Target, the phosphatidylglycerophosphatase and protein-tyrosine phosphatase 1-like protein of Haliotis (possibly a single domain): MSMFAKIAFYPTVGYTLFMAQVSSRKYYNRINDTVVLGALPIKWILKELTAKESVTALVSVNENFELESLVPSKEDLRQRGIDQLQLPTVDYVGTPSQDNIRRAVDFITKYREKKETVYVHCKAGRTRSSTVVACYLMETYNYTPEQAVDFIKARRPHVWIREKQWNSIRTFYREIHKDPVSG

Starting antibody Fv: VH: EVQLVESGGGLVQPGGSLRLSCAASGFTLSSNIIHWVRQAPGKGLEWVAYIRAGAGLTSYADSVKGRFTISADTSKNTAYLQMNSLRAEDTAVYYCAREVFEPSPDYGGDFTNYIAYWGQGTLVTVSS VL: DIQMTQSPSSLSASVGDRVTITCRASQSVYNDLAWYQQKPGKAPKLLIYSASTLQSGVPSRFSGSRSGTDFTLTISSLQPEDFATYYCQQYYALPYTFGQGTKVEIK

Co-folded model of the target and the binder:
């Protein structure tokens, strides 16, 4: 599984870039005033995100190897004034842990409170990163899981939320509506 | 060494305008956040505005919104506060301050932003 | 807006005393709380950020702590140079807000 993910990585990035040039699929899409959702922020895409979308922070829902060569390092981003939260998540079969989703939602909320923009991404911007955005929308706007996913799909139609992602989203929903005395 | 030097303060009549400058040295304005914070005589500190110079993002306190404009000229490494429609309650020492962007000591290398460096301040007096 | 309620507004103390200043936020600001020292005619000086982290060059007699929305600045043994006004500041949400200040005076 990990070997498959490494072999498929560069072709998938290339495919995502190609499809953004020749189809209606966008490399990234703005979800609301705070969140932009998309694929791997390679150097050129990052420049566009900062210039056109005013992105000042990243949430990277990636395996470590996916960030090593094509995305500036955390320190390089810091020198540019760009914050980054890295939440290691295995491609294809993984979903972010509940703890990492909580960290991501709090991080996005921090930047919402400062009226800035966060880019939430994974490799292709379809599955791992959309799970995080759905959870953020649920907490922030009191959406149900279905409402949050529908809101994302209306803005980025090619997101792909499978049963593992749905389970993770529904688990987060239950946690944020948990009665404090019921534990 | 990091330095912030304010200038442009002075006496102005109500309804008047004034432009403050904040000359930065020892760091690049384009990758940093600059704040204006003011202090009325004998009073506490009040946040006024911020700019993330590289992105052109700005925000203002409600007390100054629509009257003050923060801007930056990255080629001169200088931030500005244009103050219009000045009122007596705008009388204060105006500080420019740099927000730094450092790893949080608490968890996992998350960065945190906090105001670490302040200029000497420039006095603005609004009086008829 | 997040209100920062600082107490006391002033206190008198002698050199060598332990001094405690408190600050309460009207809602959670997590650890995004700074403490500043200001002497007359001077700019504020950062002492503590992230609620409890000591800024470089600040003496170890200064410390900060958090309990929920309550924050405390402690000076373990007051020195002559510590007579100043102290401010807390939240930097979780815009607008950034300061406490009203605590003036520490010679007894």
């Amino acid at each position: 599984m990990s070997m498959f993910a490494k072999i498929a990585f560069y072709p998938t990035v290339g495919y995502t870039l190609f499809m953004a040039q020749v189809s209606s699929r966008k490399y990234y899409n703005r979800i609301n005033d705070t969140v932009v959702l998309g694929a791997l922020p390679i150097k050129w895409i990052l420049k566009e995100l900062t210039a056109k979308e005013s992105v000042t922070a990243l949430v990277s829902v990636n395996e470590n190897f996916e960030l090593e060569s094509l995305v500036p390092s955390k320190e390089d981003l810091r020198q540019r004034g760009i914050d980054q939260l890295q939440l290691p998540t295995v491609d294809y079969v993984g979903t972010p842990s509940q703890d990492n989703i909580r960290r991501a939602v709090d991080f996005i909320t921090k930047y919402r409170e400062k009226k800035e923009t966060v880019y939430v991404h994974c490799k292709a911007g379809r599955t791992r990163s959309s799970t995080v955005v759905a959870c953020y929308l649920m907490e922030t706007y009191n959406y149900t899981p279905e409402q949050a996913v529908d809101f994302i799909k209306a803005r980025r139609p090619h997101v792909w939320i499978r049963e593992k992602q749905w389970n993770s989203i529904r688990t987060f929903y239950r946690e944020i509506h948990k009665d404090p005395v019921s534990g | 060494e990091v330095q912030l030097v304010e200038s442009g303060g002075g006496l102005v009549q109500p309804g008047g305008s004034l432009r403050l400058s904040c000359a930065a040295s020892g760091f690049t304005l384009s990758s940093n956040i600059i704040h204006w914070v003011r202090q009325a005589p004998g009073k506490g500190l009040e946040w006024v505005a911020y700019i993330r110079a590289g992105a052109g993002l700005t925000s203002y306190a409600d007390s100054v919104k629509g009257r003050f404009t923060i801007s930056a000229d990255t080629s001169k490494n200088t931030a500005y506060l244009q103050m219009n429609s000045l009122r007596a309650e705008d009388t204060a020492v105006y500080y420019c301050a740099r927000e730094v962007f450092e790893p949080s000591p608490d968890y996992g290398g998350d960065f945190t932003n906090y105001i670490a460096y302040w200029g000497q301040g420039t006095l603005v007096t609004v009086s008829s | 807006d997040i209100q920062m309620t600082q107490s006391p507004s002033s206190l008198s103390a002698s050199v060598g005393d332990r001094v405690t200043i408190t600050c309460r936020a009207s809602q959670s600001v997590y650890n995004d709380l700074a403490w500043y020292q200001q002497k007359p005619g001077k700019a504020p000086k950062l002492l503590i950020y992230s609620a409890s982290t000591l800024q470089s060059g600040v003496p170890s007699r200064f410390s900060g702590s958090r309990s929920g929305t309550d924050f405390t600045l402690t000076i373990s043994s007051l020195q002559p140079e510590d007579f100043a006004t102290y401010y807390c500041q939240q930097y979780y949400a815009l607008p950034y807000t300061f406490g009203q200040g605590t003036k520490v005076e010679i007894k």

Antibody residues carry H: or L: for the heavy or light chain and are numbered sequentially along each. Target residues have no prefix.

The site spans two helices, one bearing K74 and R78, the other R103, K110 and K114, together with the strand at D83 and nearby loops. CDR-H3 reaches both helices, CDR-H2 meets S54, T56 and E116, and CDR-L3 lies against E113 and K114. Every structure, gain, loss and neutral effect here is computed, not measured. Each mutant is compared with the template, the best design so far.

## Mutant 1

H:N32→Y/H:F111→Y/L:A93→S is worth a look, because it leaves predicted binding about the same. In CDR-H3, tyrosine repeats the phenylalanine's packing against K74, R78 and D83. L:S93 adds a hydrogen bond to E113, and H:Y32 only grazes R78. Lost contacts with R80 and K74 may offset these additions. The template stays.

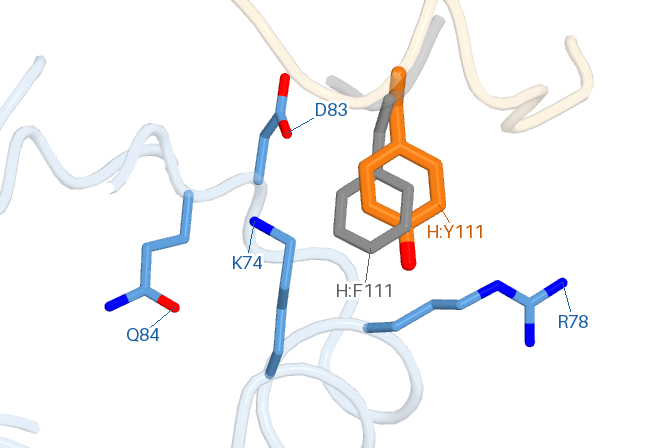
H:F111→Y near K74, R78 and D83, with the old side chain gray, the new one orange and target residues blue. Each close-up shows one of several predicted models, with close polar atoms joined by dashes; some don't hold up in repeat predictions, and the text doesn't count them.

## Mutant 2

What H:D110→I produces is tighter predicted binding. This CDR-H3 position trades a salt bridge with R103 for packing against L85 and F107, while H:A55 settles against S54. Covering that hydrophobic patch is apparently worth more than the ion pair, perhaps because a carboxylate is costly to strip of water there. This becomes the template.

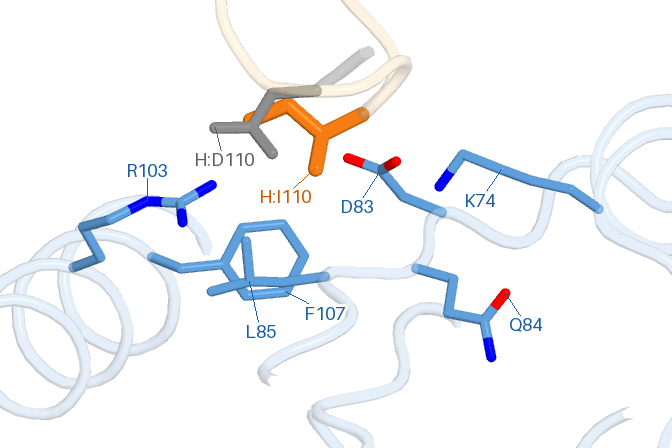
H:D110→I near L85, R103 and F107.

## Mutant 3

Next comes H:Y50→L/H:I110→W, probably a far worse binder by prediction. No reliable complex emerges, so we can reason only from the old contacts. Leucine cannot make the hydrogen bonds from H:Y50, in CDR-H2, to E116 and the K114 backbone. Tryptophan may be too large for the space beside L85 and F107. We keep neither.

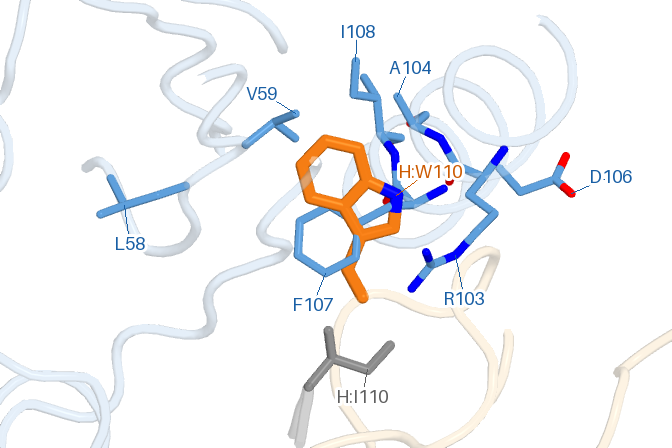
H:I110→W overlaid on the template's pose, near R103, D106 and F107.

## Mutant 4

Consider H:G108→L/H:I110→S, which is expected to improve binding. The glycine only brushed K74, whereas H:L108 packs against Q86 and P88 and forms a main-chain hydrogen bond with Q86. H:S110 gives up L85 but stays against F107 and hydrogen-bonds to D83 and K110, suiting the patch's polar rim.

H:D106 also gains a salt bridge to R103, although CDR-H2 loses contact with S54. The credit cannot be divided, and both replacements enter the template.

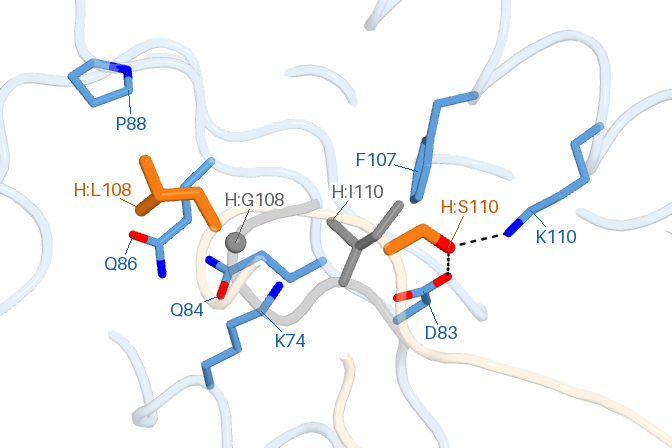
H:G108→L/H:I110→S near D83, Q86, P88, F107 and K110.

## Mutant 5

It seems that H:F101→Y/H:E102→D/H:P103→R, all in CDR-H3, is unfavorable to predicted binding. H:Y101 gains a hydrogen bond to Y111 but stops packing against R78, I82 and D83. H:D102, like the glutamate, hardly reaches R78. H:R103 forms a salt bridge with E75, yet puts positive charge beside R78, where proline packed without repulsion. That charge, or a less rigid loop, could explain the loss. The template is unchanged.

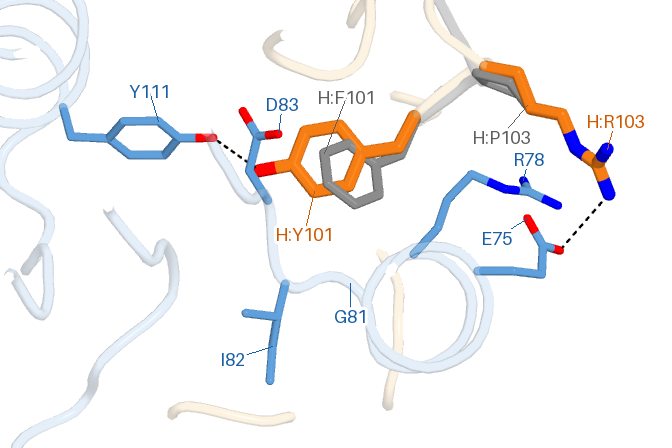
H:F101→Y/H:P103→R near E75, R78, D83 and Y111.

## Mutant 6

The H:S31→T/H:E99→Q/H:S110→K substitution sharply reduces predicted affinity and leaves no trustworthy pose. H:S31 and H:E99 made only marginal contacts, though glutamine removes a negative charge near K114. Lysine is a plausible culprit, since it replaces a small hydrogen-bonding partner of K110 with a long side chain of like charge. All three are dropped.

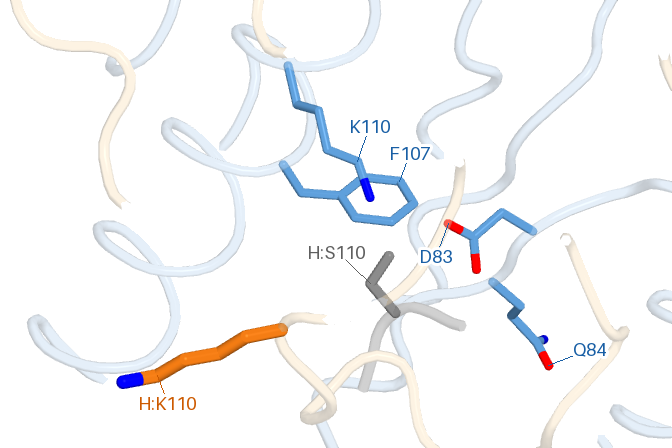
H:S110→K overlaid on the template's pose, near D83, F107 and K110.

## Mutant 7

L:V29→I deserves a look, as it impairs modelled binding. Neither side chain at this CDR-L1 position has a steady target contact. Elsewhere, the salt bridge from H:D106 to R103 disappears and contacts with R80 and S54 appear. The effect is presumably indirect, and the contacts do not clearly explain it. Valine stays.

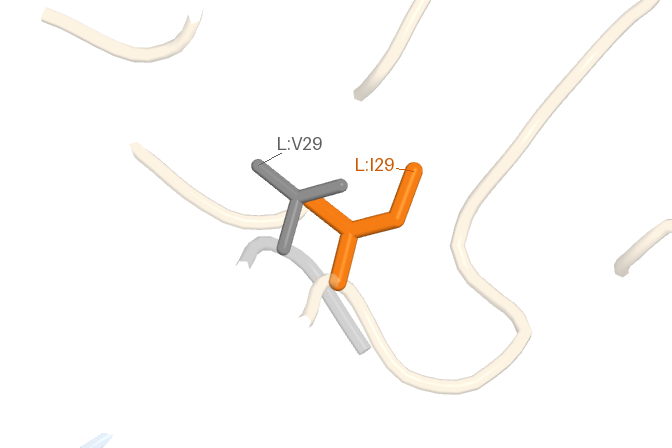
L:V29→I, with no target residue close enough to draw.

## Mutant 8

What H:S31→D/H:Y107→P/H:Y114→F produces is stronger computed binding. In CDR-H1, aspartate packs against R80, which serine only skimmed, and an acid plausibly suits that basic neighbor. H:P107 remains marginal at K74 but may stiffen CDR-H3, while position H:114 has no steady contact before or after. CDR-H2 gains contacts with S54 and K114, although H:F101 loses packing. The three go forward together.

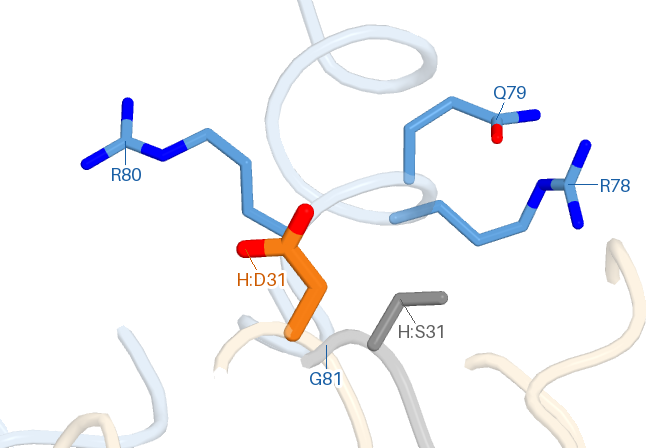
H:S31→D near R78, Q79, R80 and G81.

## Mutant 9

L:Y91→D is probably a neutral change in predicted binding. This CDR-L3 residue hydrogen-bonds to K114 through its backbone, which aspartate does as well as tyrosine. Other contacts shift, including a new salt bridge from H:E99 to K114, without net benefit. The template keeps its tyrosine.

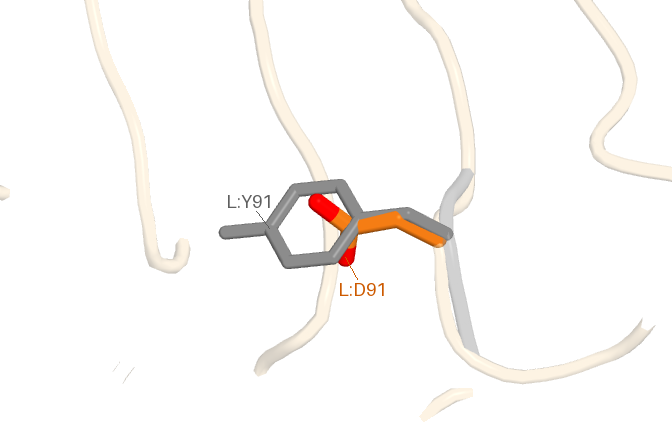
L:Y91→D, with no target residue close enough to draw.

## Mutant 10

Consider H:R52→K/H:L57→I/H:G109→P, which is predicted to worsen binding greatly. No dependable pose results. In CDR-H2, H:R52 linked T56, the G81 backbone and E116, and lysine keeps its charge without its broad hydrogen-bonding group. Isoleucine alters the shape that fitted S54 and E116. Proline constrains a backbone that hydrogen-bonded to K74. Any of these could be responsible, and none is kept.

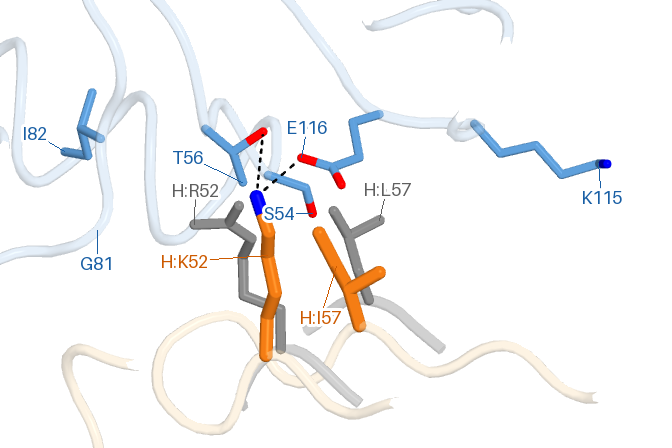
H:R52→K/H:L57→I near S54, T56, G81 and E116.

## Mutant 11

It seems that H:F101→Y/H:T112→E/L:Y91→D is favorable to modelled binding. H:Y101 keeps the backbone bond to R78, extends its packing from G81 to I82 and D83, and hydrogen-bonds to Y111. H:E112 makes no steady contact, and L:D91 retains its backbone bond to K114. K110 loses H:S110 as a partner but gains H:N113 and L:D32.

The added acids may complement this lysine-rich helix. However, L:Y91→D was neutral alone and H:F101→Y was part of a weaker mutant, so the gain belongs to the combination. It becomes the template.

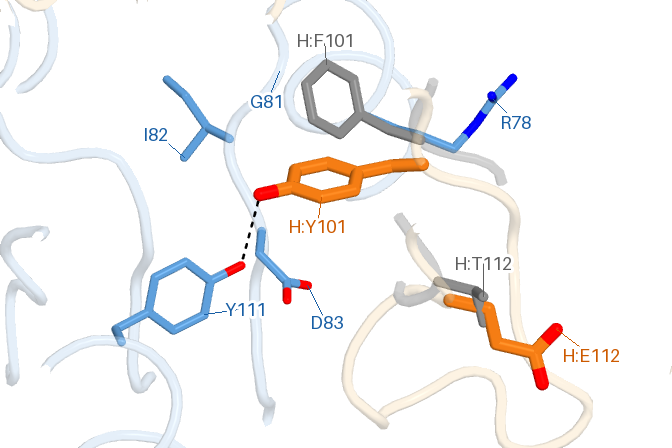
H:F101→Y/H:T112→E near R78, I82, D83 and Y111.

## Mutant 12

The H:R52→S/H:S110→N/H:F111→D substitution greatly lowers predicted affinity. The antibody adopts a different pose, with H:N110 against R126 and W160, H:D111 grazing W160 and R162, and H:S52 grazing V93. Serine cannot span G81 and E116 as arginine did, and aspartate puts like charge where a ring packed against D83. These losses probably undo the original fit. The template stands.

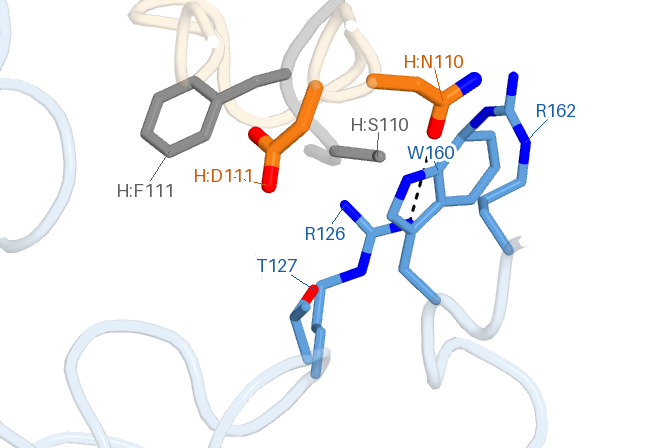
H:S110→N/H:F111→D near R126, W160 and R162, with the old binder overlaid on the new pose.

## Mutant 13

H:L108→N/L:Y30→H/L:Y92→F merits attention, because it scarcely moves predicted binding. Asparagine loses P88 but preserves the packing and main-chain bond at Q86, suggesting that leucine itself is not essential. L:F92 packs against K110 and E113 without needing a hydroxyl, and L:H30 stays peripheral at D106. Nothing is carried forward.

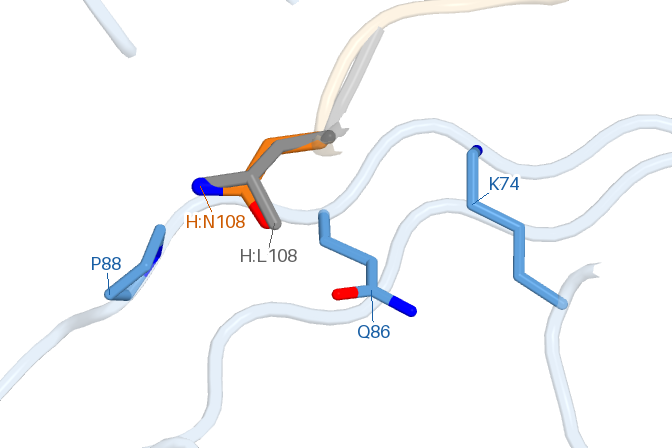
H:L108→N near K74, Q86 and P88.

## Mutant 14

What H:S59→T/H:G109→E produces is much weaker predicted binding. Position H:59, in CDR-H2, still only brushes K115. H:E109 keeps the backbone bond to K74 and adds a salt bridge to R103, but the links from H:Y101 to Y111 and L:D32 to K110 vanish. Perhaps the loop needs glycine's compactness or backbone freedom more than another ion pair. We retain the template.

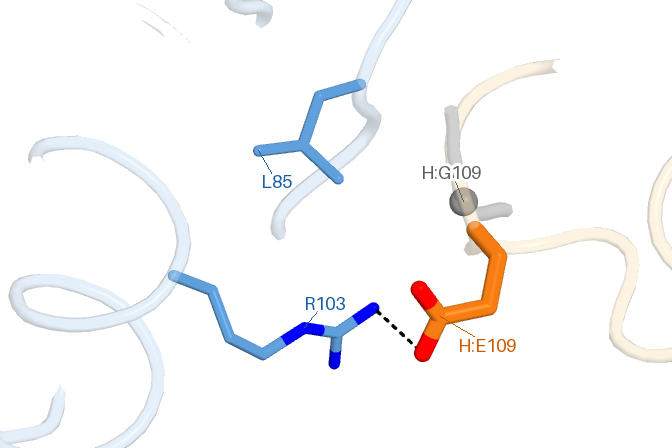
H:G109→E near L85 and R103.

## Mutant 15

Now take H:R52→N/H:N113→Y, probably a far poorer binder by computation. Asparagine only grazes T56, abandoning G81 and the salt bridge to E116. In CDR-H3, H:Y113 exchanges a hydrogen bond to K110 for packing and hydrogen bonds at R78 and D83, while H:Y101 loses its backbone bond to R78. Losing the arginine's network is a likely cost, though tyrosine may contribute. Both are discarded.

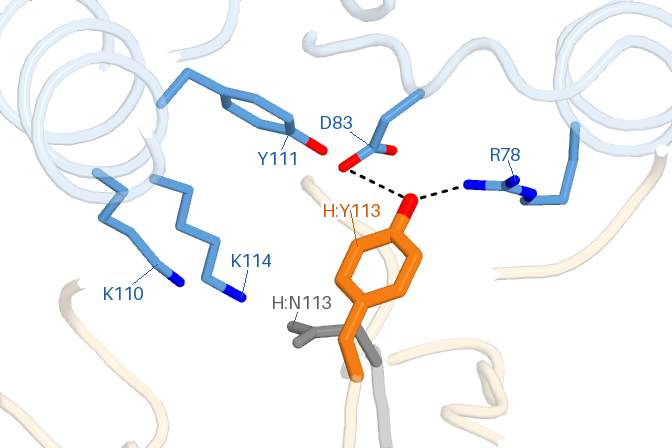
H:N113→Y near R78, D83, K110, Y111 and K114.

## Mutant 16

Consider H:G109→W/H:N113→Y, which tends to worsen computed binding. Tryptophan forfeits the backbone bond to K74 and hardly reaches R103. This time H:Y113 packs against K110, Y111 and K114 and hydrogen-bonds to Y111. H:Y101 rearranges and loses I82, suggesting that the two bulky rings distort CDR-H3. The template is again retained.

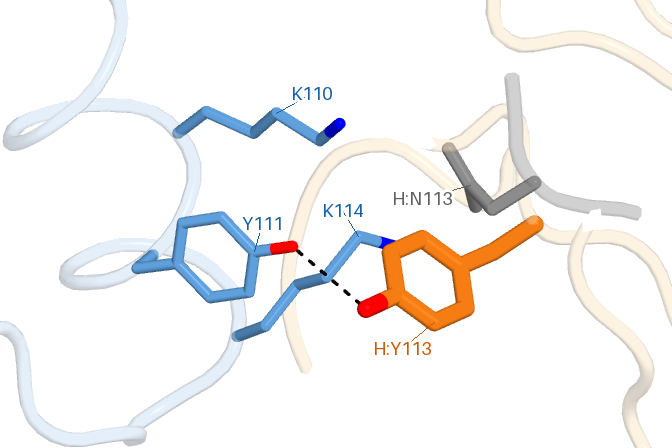
H:N113→Y near K110, Y111 and K114.

## What the predictions favor

The best design is mutant 11, predicted to bind far better than the start, with a confidently modelled interface. It carries H:S31→D/H:F101→Y/H:Y107→P/H:G108→L/H:D110→S/H:T112→E/H:Y114→F/L:Y91→D.

Final sequence: VH: EVQLVESGGGLVQPGGSLRLSCAASGFTLSDNIIHWVRQAPGKGLEWVAYIRAGAGLTSYADSVKGRFTISADTSKNTAYLQMNSLRAEDTAVYYCAREVYEPSPDPLGSFENFIAYWGQGTLVTVSS VL: DIQMTQSPSSLSASVGDRVTITCRASQSVYNDLAWYQQKPGKAPKLLIYSASTLQSGVPSRFSGSRSGTDFTLTISSLQPEDFATYYCQQDYALPYTFGQGTKVEIK

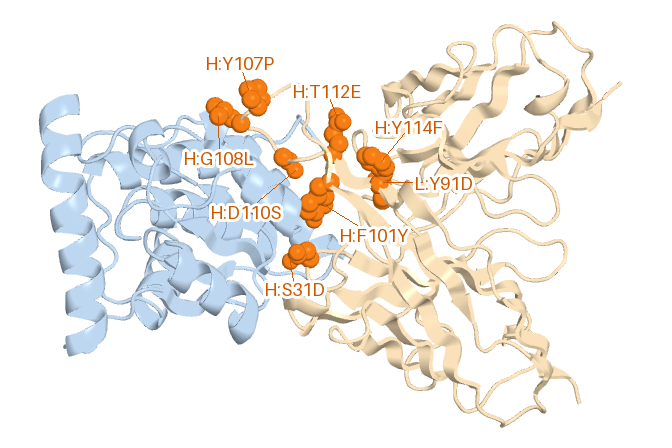
The final complex, target pale blue and binder pale orange, with side chains that differ from the start as orange spheres.

In CDR-H3, the predictions favor aromatic rings at H:101 and H:111 over the R78 to D83 surface, and a main-chain bond from H:108 to Q86, with leucine or asparagine. H:110 does well with serine or isoleucine against F107, while H:D106 pairs with R103.

In CDR-H2, they favor H:R52 bridging G81 and E116, supported by H:Y50 and H:L57. The light chain holds E113 and K114 partly through backbone bonds, accepts either aromatic residue tried at L:92, and offers L:D32 to K110.

Avoid replacing H:R52 or H:G109, since every such mutant is predicted to bind worse, although each carries other replacements too. With the same caveat, avoid tryptophan or lysine at H:110, aspartate at H:111, tyrosine at H:113 and positive charge beside R78. Even isoleucine at L:29, away from direct contact, is disfavored. On this basic surface, an extra salt bridge appears to matter less than preserving the loops' overall fit.